# Substitutions in an antibody Fv against cold shock protein CspA

The target is cold shock protein CspA from Alphaproteobacteria: MATGTVKWFNRAKGYGFIEPEDGSKDAFVHISAVQNAGMETLDEGQKIQYDLVEGANGKSSAENIVDQGSGGDAPVAAPTEAPADDAGDGDDAVDAEEE

The starting Fv, with heavy and light chains each numbered sequentially: VH: QVQLQQSDAELVKPGASVKISCKASGYTFTSDFIHWAKQKPEQGLEWIGYIDPYNDDTKYNEKFKGKATLTADKSSSTAYMQLNSLTSEDSAVYFCKRGASYHWGQGTTLTVSS VL: DIQMTQSPASLSVSVGETVTITCRASENINNELAWYQQKQGKSPQLLVYAAYYLLDGVPSRFSGSGSGTQYSLKINSLQSEDFGSYYCQHYHDDTYTFGGGTRLEIK

A model of the two together, with the target as the first chain:
């Protein structure tokens, strides 16, 4: 299992990204994985444990999510930067919904 | 455990109206949108619109404005789609779907017979 | 309105072959595209979200690719359970348009 911090999650669009603790590229998370874990959404800065599943195209998704509690050391307090920075995922041309 | 249970198949005459139901269970009904889609034989899927059961906000595909009306009843955890002024072009299977998740209703077949 | 053109409309292939299905949008949809599989008589099932990302439990022989206006679903080493219909759907700009579908038939 990997550990990371929720970078952002948009409940209406049904997905978001997790910043892995080990500094690897962001992991995609679909709302269905969140719902399967008994949650309705994820919060920016929330610490989670998850299984990382890499697809044939090199894109990674988070599965089997376990909430590790709200991040006591959230590195970013407000979503002032979140939308512009999905650029860190080099294979997505644009993640247009930086919310 | 999450289930969207749709109402039974309908056989109706042209010019009538019909109201299809979608009863949600296994999650908090107001926590997610309900989308509706149409599927005619051999013609694939069409998005009709959505409703947010929390505040009754709706969005419609322009093609279905005036044809479809989406409502939700929080007390019964049920979404509804009413179709008006039915013609044979409205004969299809209609699906409800929970937001962006993978949960779909089983479909409701509507037959408009002249 | 954003138009979605899906091709091919149908395809007849053998188990073990590799299949590619394509969707073209009339304008940039910023990877806001899903792929669905539908077995006859069943509800659609989500396979891929945000152009690239497999839903939990979807076999790794499925992969999504593309950007901008052109997107593809690839199925490597086709299995007998993979036959059925496939649909793309964009969810860009709070509208949700399906492609015309691809019927995948096993020879």
């Amino acid at each position: 299992m990997a550990t990371g911090t929720v970078k952002w999650f948009n409940r209406a669009k049904g997905y978001g990204f997790i910043e892995p603790e080990d500094g690897s590229k962001d992991a995609f998370v679909h709302i269905s994985a969140v719902q399967n874990a008994g949650m309705e959404t994820l919060d920016e800065g929330q610490k989670i444990q998850y299984d990382l599943v890499e697809g044939a195209n090199g894109k990674s998704s988070a599965e089997n999510i376990v909430d590790q509690g709200s991040g006591g050391d959230a590195p970013v307090a407000a979503p002032t930067e979140a939308p512009a920075d999905d650029a860190g995922d080099g294979d997505d041309a644009v993640d247009a919904e930086e919310e | 455990q999450v289930q969207l249970q749709q109402s039974d198949a309908e056989l109706v005459k042209p010019g009538a109206s019909v109201k299809i139901s979608c009863k949600a269970s296994g999650y908090t009904f107001t926590s997610d949108f309900i989308h509706w889609a149409k599927q005619k034989p051999e013609q694939g899927l069409e998005w009709i619109g959505y409703i947010d059961p929390y505040n009754d906000d709706t969005k419609y595909n322009e093609k279905f404005k005036g044809k479809a009306t989406l409502t939700a009843d929080k007390s019964s955890s049920t979404a509804y789609m009413q179709l008006n002024s039915l013609t044979s072009e409205d004969s299809a299977v209609y699906f409800c779907k929970r937001g962006a998740s993978y949960h779909w209703g089983q479909g409701t077949t509507l037959t408009v017979s002249s | 309105d954003i138009q979605m053109t899906q091709s091919p409309a149908s395809l007849s292939v053998s188990v073990g072959e590799t299949v590619t299905i394509t969707c073209r949008a009339s304008e940039n949809i910023n990877n806001e595209l899903a792929w669905y599989q539908q077995k006859q008589g069943k509800s659609p099932q989500l396979l891929v979200y945000a152009a690239y990302y497999l839903l939990d439990g979807v076999p790794s022989r499925f992969s999504g690719s593309g950007s901008g206006t052109q997107y593809s679903l690839k199925i490597n080493s086709l299995q007998s359970e993979d036959f059925g219909s496939y649909y793309c759907q964009h969810y860009h700009d709070d509208t949700y348009t399906f492609g015309g579908g691809t019927r995948l038939e096993i020879k």

All structures, and all the gains, losses and neutral effects reported, are computational estimates rather than measurements.

Round 1. Light Y96R replaces a CDR-L3 tyrosine that has no stable target contact. Relative to the starting design, the substitution makes the predicted interaction stronger, and the variant becomes the incumbent. Light Arg96 hydrogen-bonds to the backbone of target Ala12, probably helped by its length and donor groups. The pose shifts: light Glu32 and Tyr91 now pack against target Lys13, and light Glu32 hydrogen-bonds to target Tyr15, while light Gly64 loses its backbone bond to target Asn57.

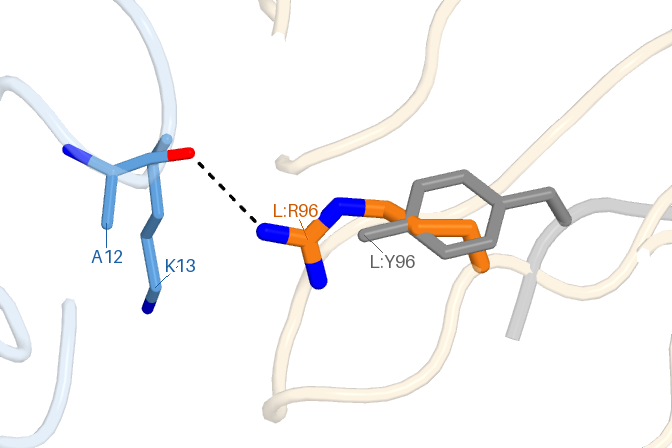
Light Y96R, with the old side chain in gray, the new one in orange, and target Ala12 and Lys13 in blue. These views use one predicted model apiece and draw its polar contacts as dashes; the description keeps to bonds found in a majority of the models.

Round 2. Light Y91T changes a CDR-L3 residue lying against target Lys13 and Tyr15. In predicted binding, the advantage goes to the incumbent by a wide margin. Threonine only grazes target Lys13, and the distant hydrogen bond between heavy Tyr102 and target Asn36 is lost. A short, branched side chain probably cannot cover the surface that the ring does.

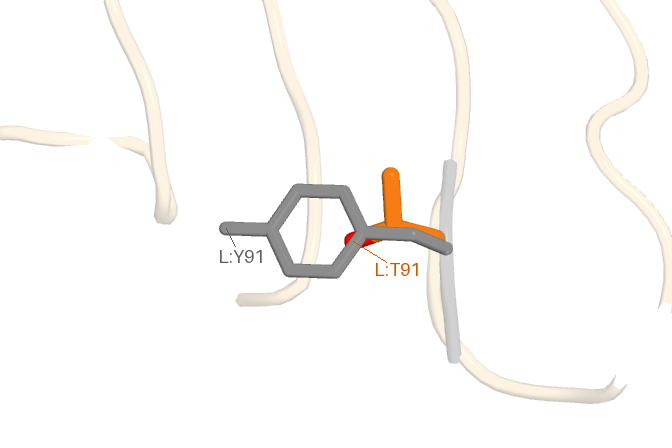
Light Y91T, with the earlier binder superimposed on the new pose and no target residue near enough to draw.

Round 3. Light Y52D and Y53S alter adjacent CDR-L2 tyrosines. Both touch target Lys59; the first also makes a backbone hydrogen bond to target Asn57, and the second meets target Phe17 and Phe28. Against the incumbent, the pair is predicted to leave a much poorer binder. The variant cannot be placed reliably. Small polar residues plausibly suit this aromatic patch badly, although the two effects cannot be separated.

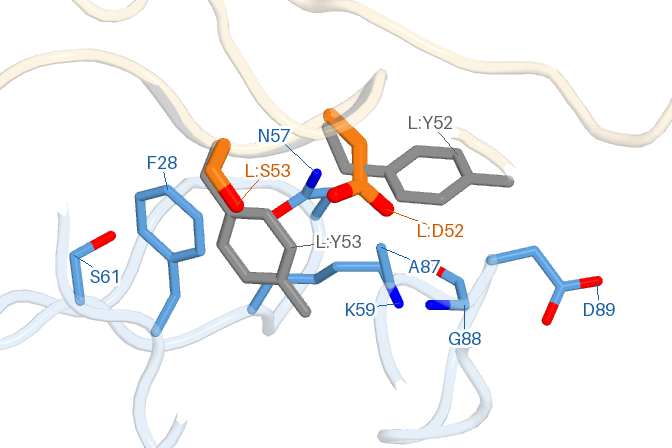
Light Y52D and Y53S, overlaid on the earlier pose beside target Phe28, Asn57 and Lys59.

Round 4. Light Y52K changes only the tyrosine that contacts target Asn57 and Lys59. It makes the modelled interaction much weaker than the incumbent's. Lysine keeps both the backbone bond and the packing, so the contacts do not explain the drop. Loss of the ring, shared with round 3, may matter, as may a positive charge beside target Lys59.

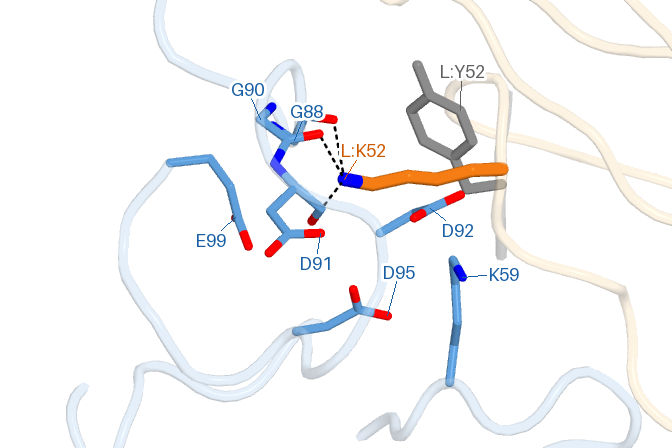
Light Y52K with target Lys59, Asp91, Asp92, Asp95 and Glu99.

Round 5. Heavy S101V alters a CDR-H3 serine that lightly brushes target His30, Ile31, Ser32 and Gln35. The computed binding comparison strongly favors the incumbent. No dependable pose emerges. The serine may occupy a tight, polar space with little room for a branched hydrophobic group.

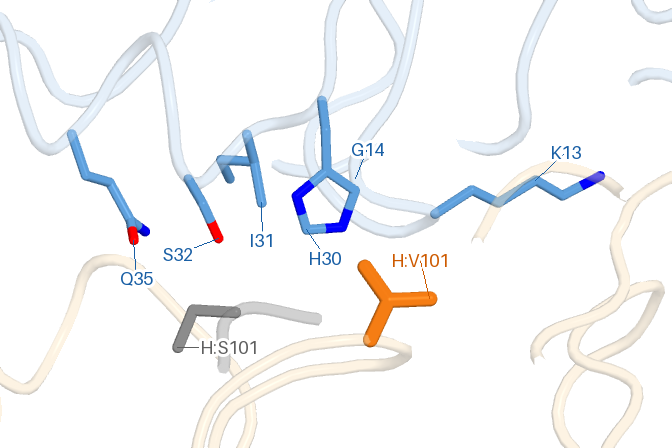
Heavy S101V, overlaid on the earlier pose beside target His30, Ile31, Ser32 and Gln35.

Round 6. Heavy Y102F is paired with light N30Q. Heavy Tyr102 rests against target Ser32 and hydrogen-bonds to target Asn36, while light Asn30, in CDR-L1, skims target Val94 and Asp95. The pair is expected to leave a far poorer binder than the incumbent. The binding geometry is uncertain, and this round alone cannot distinguish the missing hydroxyl from the longer amide as the cause.

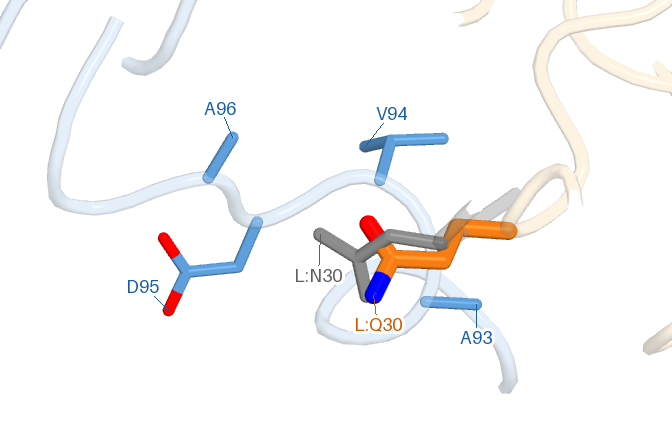
Light N30Q with target Val94 and Asp95.

Round 7. Heavy A100L and light H92Y change residues in CDR-H3 and CDR-L3 that make backbone hydrogen bonds to target His30 and Lys13, respectively. Relative to the incumbent, they make the predicted interaction far weaker. The model finds no reliable placement. Backbone bonds require a close approach, which either larger side chain could obstruct.

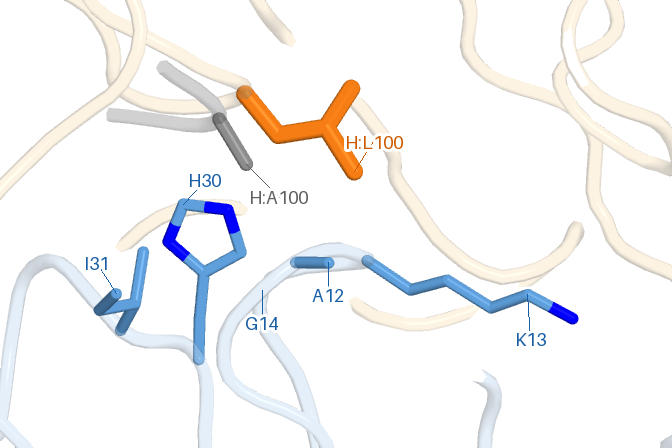
Heavy A100L, overlaid on the earlier pose beside target Lys13, Gly14 and His30.

Round 8. Heavy S101P replaces the serine bordering target His30, Ile31, Ser32 and Gln35. In predicted binding, the incumbent has a large advantage. The variant's pose is unresolved. Proline restricts the backbone and removes its amide hydrogen; together with the valine result, this suggests that the loop needs a small, polar residue here.

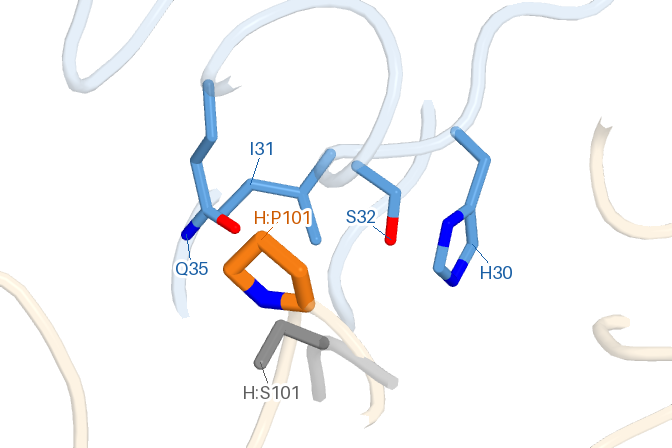
Heavy S101P, overlaid on the earlier pose beside target His30, Ile31, Ser32 and Gln35.

Round 9. Light E32D accompanies light Y53M. The CDR-L1 glutamate forms a salt bridge with target Lys13 and a hydrogen bond with target Tyr15, while the tyrosine covers target Phe17, Phe28 and Lys59. Against the incumbent, the result is predicted to be a much poorer binder. No trustworthy pose is available. Aspartate keeps the charge but shortens the reach, and methionine is hydrophobic but lacks a flat face; either could be responsible.

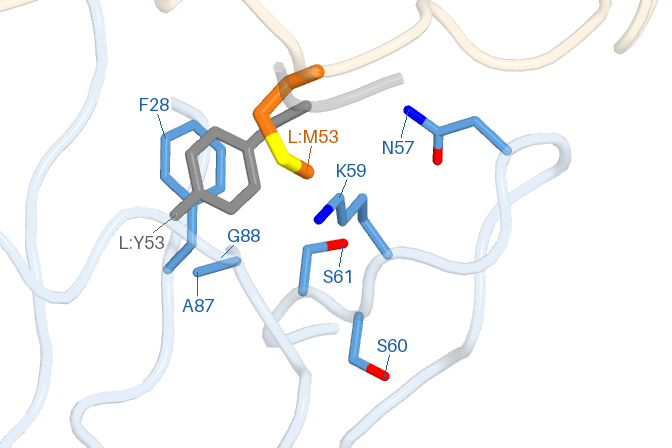
Light Y53M with target Phe28, Asn57 and Lys59.

Round 10. Heavy T28H and light Y53W change a CDR-H1 threonine in marginal contact with target Glu40 and the tyrosine over target Phe17, Phe28 and Lys59. Together they make the computed interaction much weaker than the incumbent's. New contacts cannot be assigned with confidence. Tryptophan may be too bulky for the site despite being aromatic, but the histidine could also contribute.

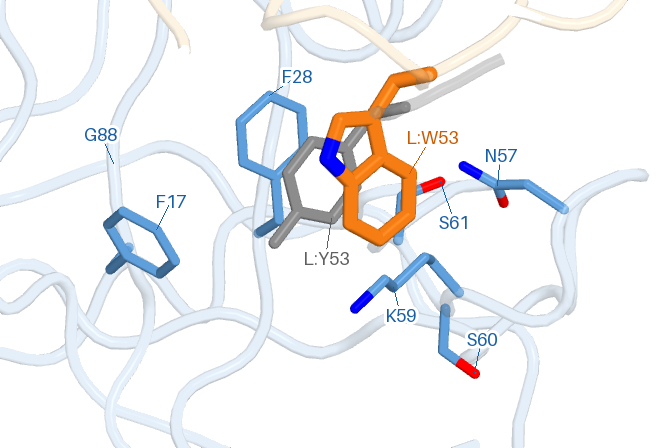
Light Y53W with target Phe17, Phe28 and Lys59.

Round 11. Light D94G and R96K both fall in CDR-L3, where the aspartate has no persistent target contact and the arginine bonds to the backbone of target Ala12. Predicted binding heavily favors the incumbent. Neither new residue holds a target contact. The pose shifts, restoring the light Gly64 bond to target Asn57, but light Glu32 loses its bond to target Tyr15, and light Tyr91 and His92 lose contacts with target Lys13. This near reversal of round 1 suggests that lysine cannot replace arginine's branched donor group, although glycine may also loosen the loop.

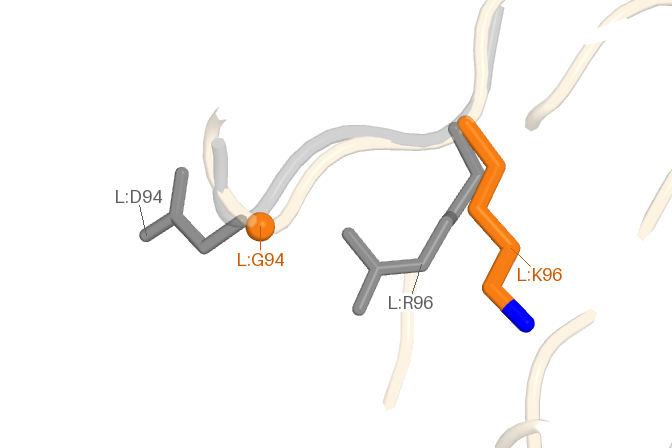
Light R96K and D94G, with the earlier binder superimposed on the new pose and no target residue near enough to draw.

Round 12. Heavy S31N is combined with light Y53V. The CDR-H1 serine makes a backbone hydrogen bond to target Arg11 and touches target Glu40; the tyrosine meets target Phe17, Phe28 and Lys59. The combination is predicted to leave a far poorer binder than the incumbent. Its placement is unreliable. Valine is probably too short to span the patch, although the asparagine's share of the loss is unknown.

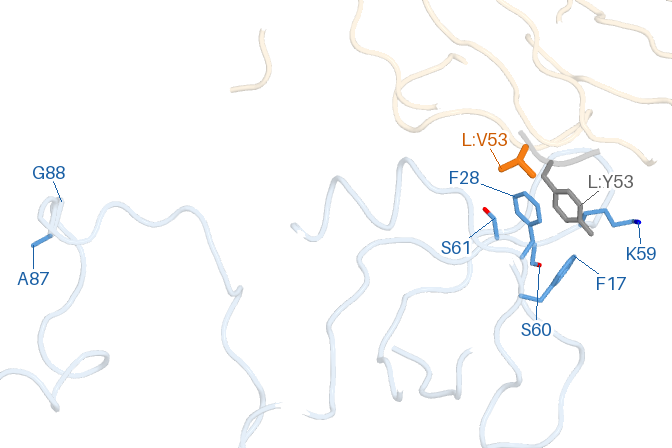
Light Y53V with target Phe17, Phe28 and Lys59.

Round 13. Light Y49F comes with light D94K. The framework tyrosine hydrogen-bonds to the backbone of target Lys13 and nestles against target Tyr15, Phe28 and His30; the aspartate has no stable target partner. Relative to the incumbent, the modelled interaction becomes much weaker. Phenylalanine keeps the packing without the bond, and lysine gains no contact. As the pose shifts, heavy Ser31 loses its bond to target Arg11, and heavy Asp32 and Arg98 lose contacts with target Gln35. The hydroxyl may help orient the Fv, though the charge reversal could also matter.

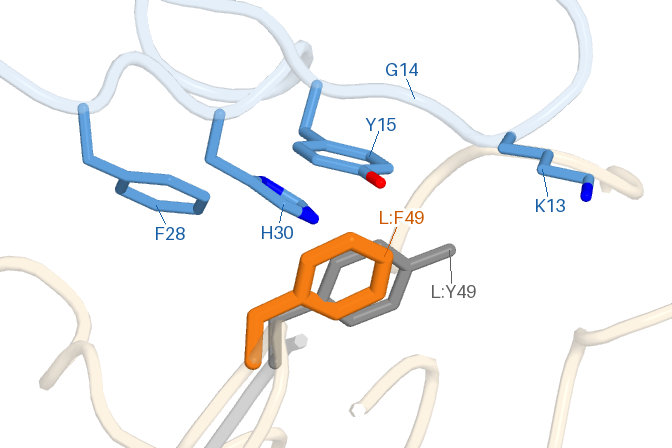
Light Y49F with target Lys13, Tyr15, Phe28 and His30.

Round 14. Heavy Y54R and light Y91F replace a CDR-H2 tyrosine with no lasting target contact and the tyrosine against target Lys13 and Tyr15. In predicted binding, the advantage goes to the variant, which becomes the incumbent with both substitutions. The pose adjusts, light Phe91 retains both packing partners, and heavy Arg54 sits near the like-charged target Arg11. These contacts do not explain the gain, but comparison with round 2 suggests that light position 91 needs its ring more than its hydroxyl.

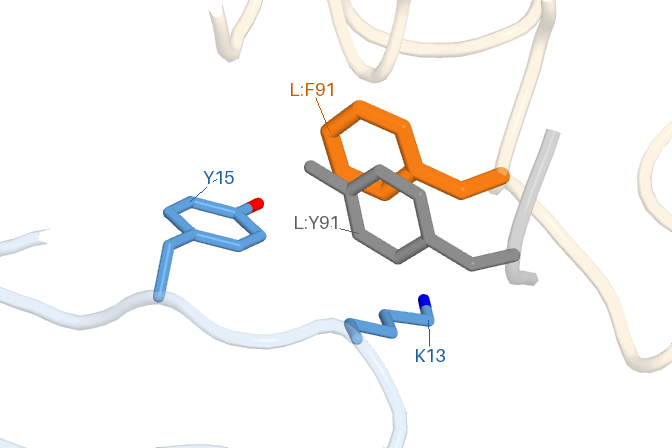
Light Y91F with target Lys13 and Tyr15.

Round 15. Light Y49R replaces the tyrosine that bonds to the target Lys13 backbone and lies against target Tyr15, Phe28 and His30. Against the incumbent, it is predicted to leave a poorer binder. Arginine keeps target Phe28 and His30 and adds a hydrogen bond to target Ser61 and a salt bridge with target Glu63. However, the pose moves, and light Ala50, Tyr53 and Leu55 lose packing with target Tyr15, Phe17 and His30, respectively. The new polar contacts apparently cannot repay the lost packing and backbone bond.

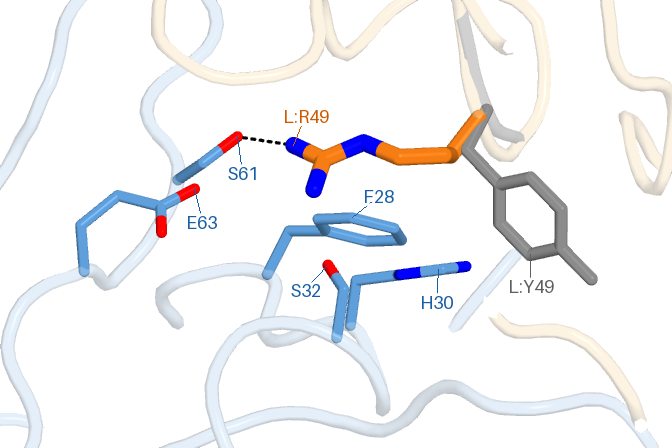
Light Y49R, with the earlier binder superimposed on the new pose, beside target Phe28, His30, Ser61 and Glu63.

Round 16. Heavy A100F and light L55T both involve target His30, which makes a backbone hydrogen bond with the alanine and touches the CDR-L2 leucine. They make the predicted interaction weaker than the incumbent's. Phenylalanine keeps the bond and reaches target Lys13, while threonine loses contact. In the shifted pose, heavy Arg98 trades packing for a hydrogen bond with target Gln35, and heavy Tyr102 loses its bond to target Asn36. Either the added bulk or the lost hydrophobic contact could account for the decline.

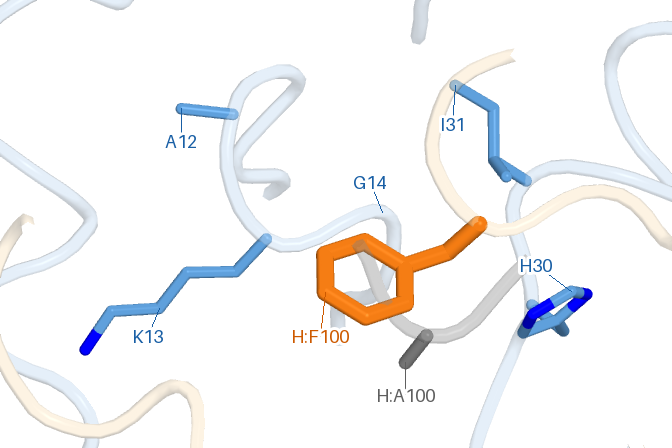
Heavy A100F with target Lys13, Gly14 and His30.

Round 17. Heavy Y102F, now alone, changes the CDR-H3 tyrosine that touches target Ser32 and bonds to target Asn36. The computed binding comparison is roughly a tie, and the incumbent stays. Phenylalanine preserves the packing without the hydrogen bond, which therefore seems to contribute little. The loss in round 6 more likely reflects light N30Q or the combination.

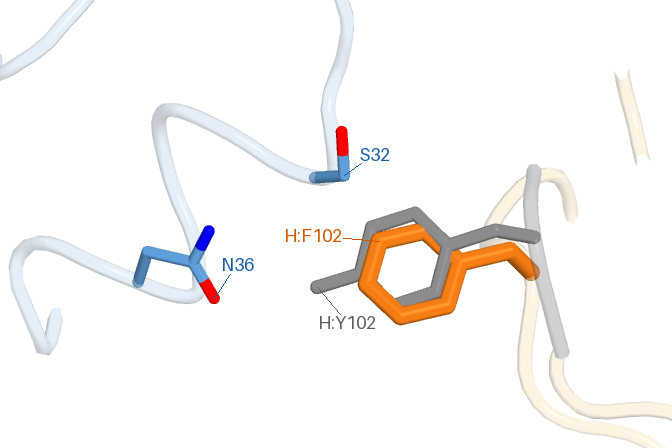
Heavy Y102F with target Ser32 and Asn36.

Round 18. Heavy R54P replaces the arginine near target Arg11. It is predicted to leave binding essentially unchanged, and the incumbent is retained. Proline makes no stable target contact, so the arginine itself appears dispensable. The gain in round 14 may thus come from light Y91F or from removing heavy Tyr54; no variant separates the two.

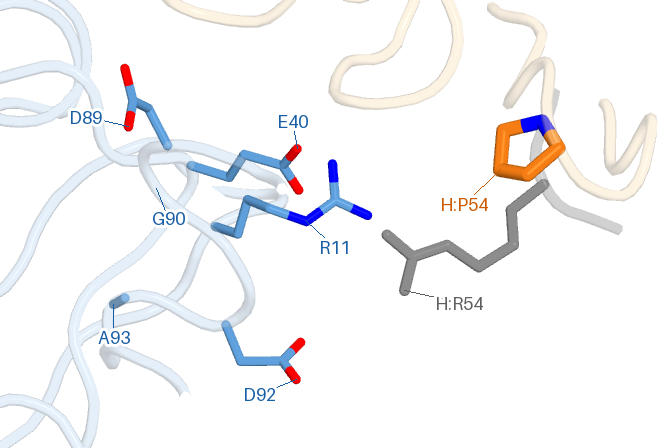
Heavy R54P with target Arg11, Glu40, Asp89 and Asp92.

The best design carries light Y96R, light Y91F and heavy Y54R, has a confidently modelled interface, and is predicted to bind far better than the starting Fv.

Its sequence is: VH: QVQLQQSDAELVKPGASVKISCKASGYTFTSDFIHWAKQKPEQGLEWIGYIDPRNDDTKYNEKFKGKATLTADKSSSTAYMQLNSLTSEDSAVYFCKRGASYHWGQGTTLTVSS VL: DIQMTQSPASLSVSVGETVTITCRASENINNELAWYQQKQGKSPQLLVYAAYYLLDGVPSRFSGSGSGTQYSLKINSLQSEDFGSYYCQHFHDDTRTFGGGTRLEIK

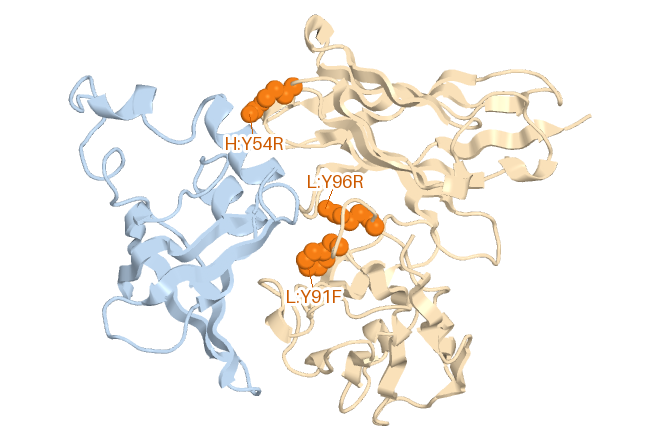
The whole final complex, with the target in pale blue, the binder in pale orange and side chains that differ from the start as orange spheres.

For this target, the predictions favor aromatic light-chain residues over target Tyr15, Phe17, Phe28, His30 and Lys59: tyrosines at light positions 49, 52 and 53, and a ring at light position 91. Every replacement of light Tyr53 fares badly, though always alongside another substitution. Around this core, they favor light Arg96 reaching the target Ala12 backbone and light Glu32 pairing with target Lys13 and Tyr15. Small residues, heavy Ser101 and probably heavy Ala100, suit the close approach to target His30.

Heavy position 54 accepts arginine or proline, and heavy position 102 accepts tyrosine or phenylalanine. The predictions disfavor exchanging the core rings for small or charged side chains, even where a new salt bridge forms, and placing valine or proline at heavy position 101.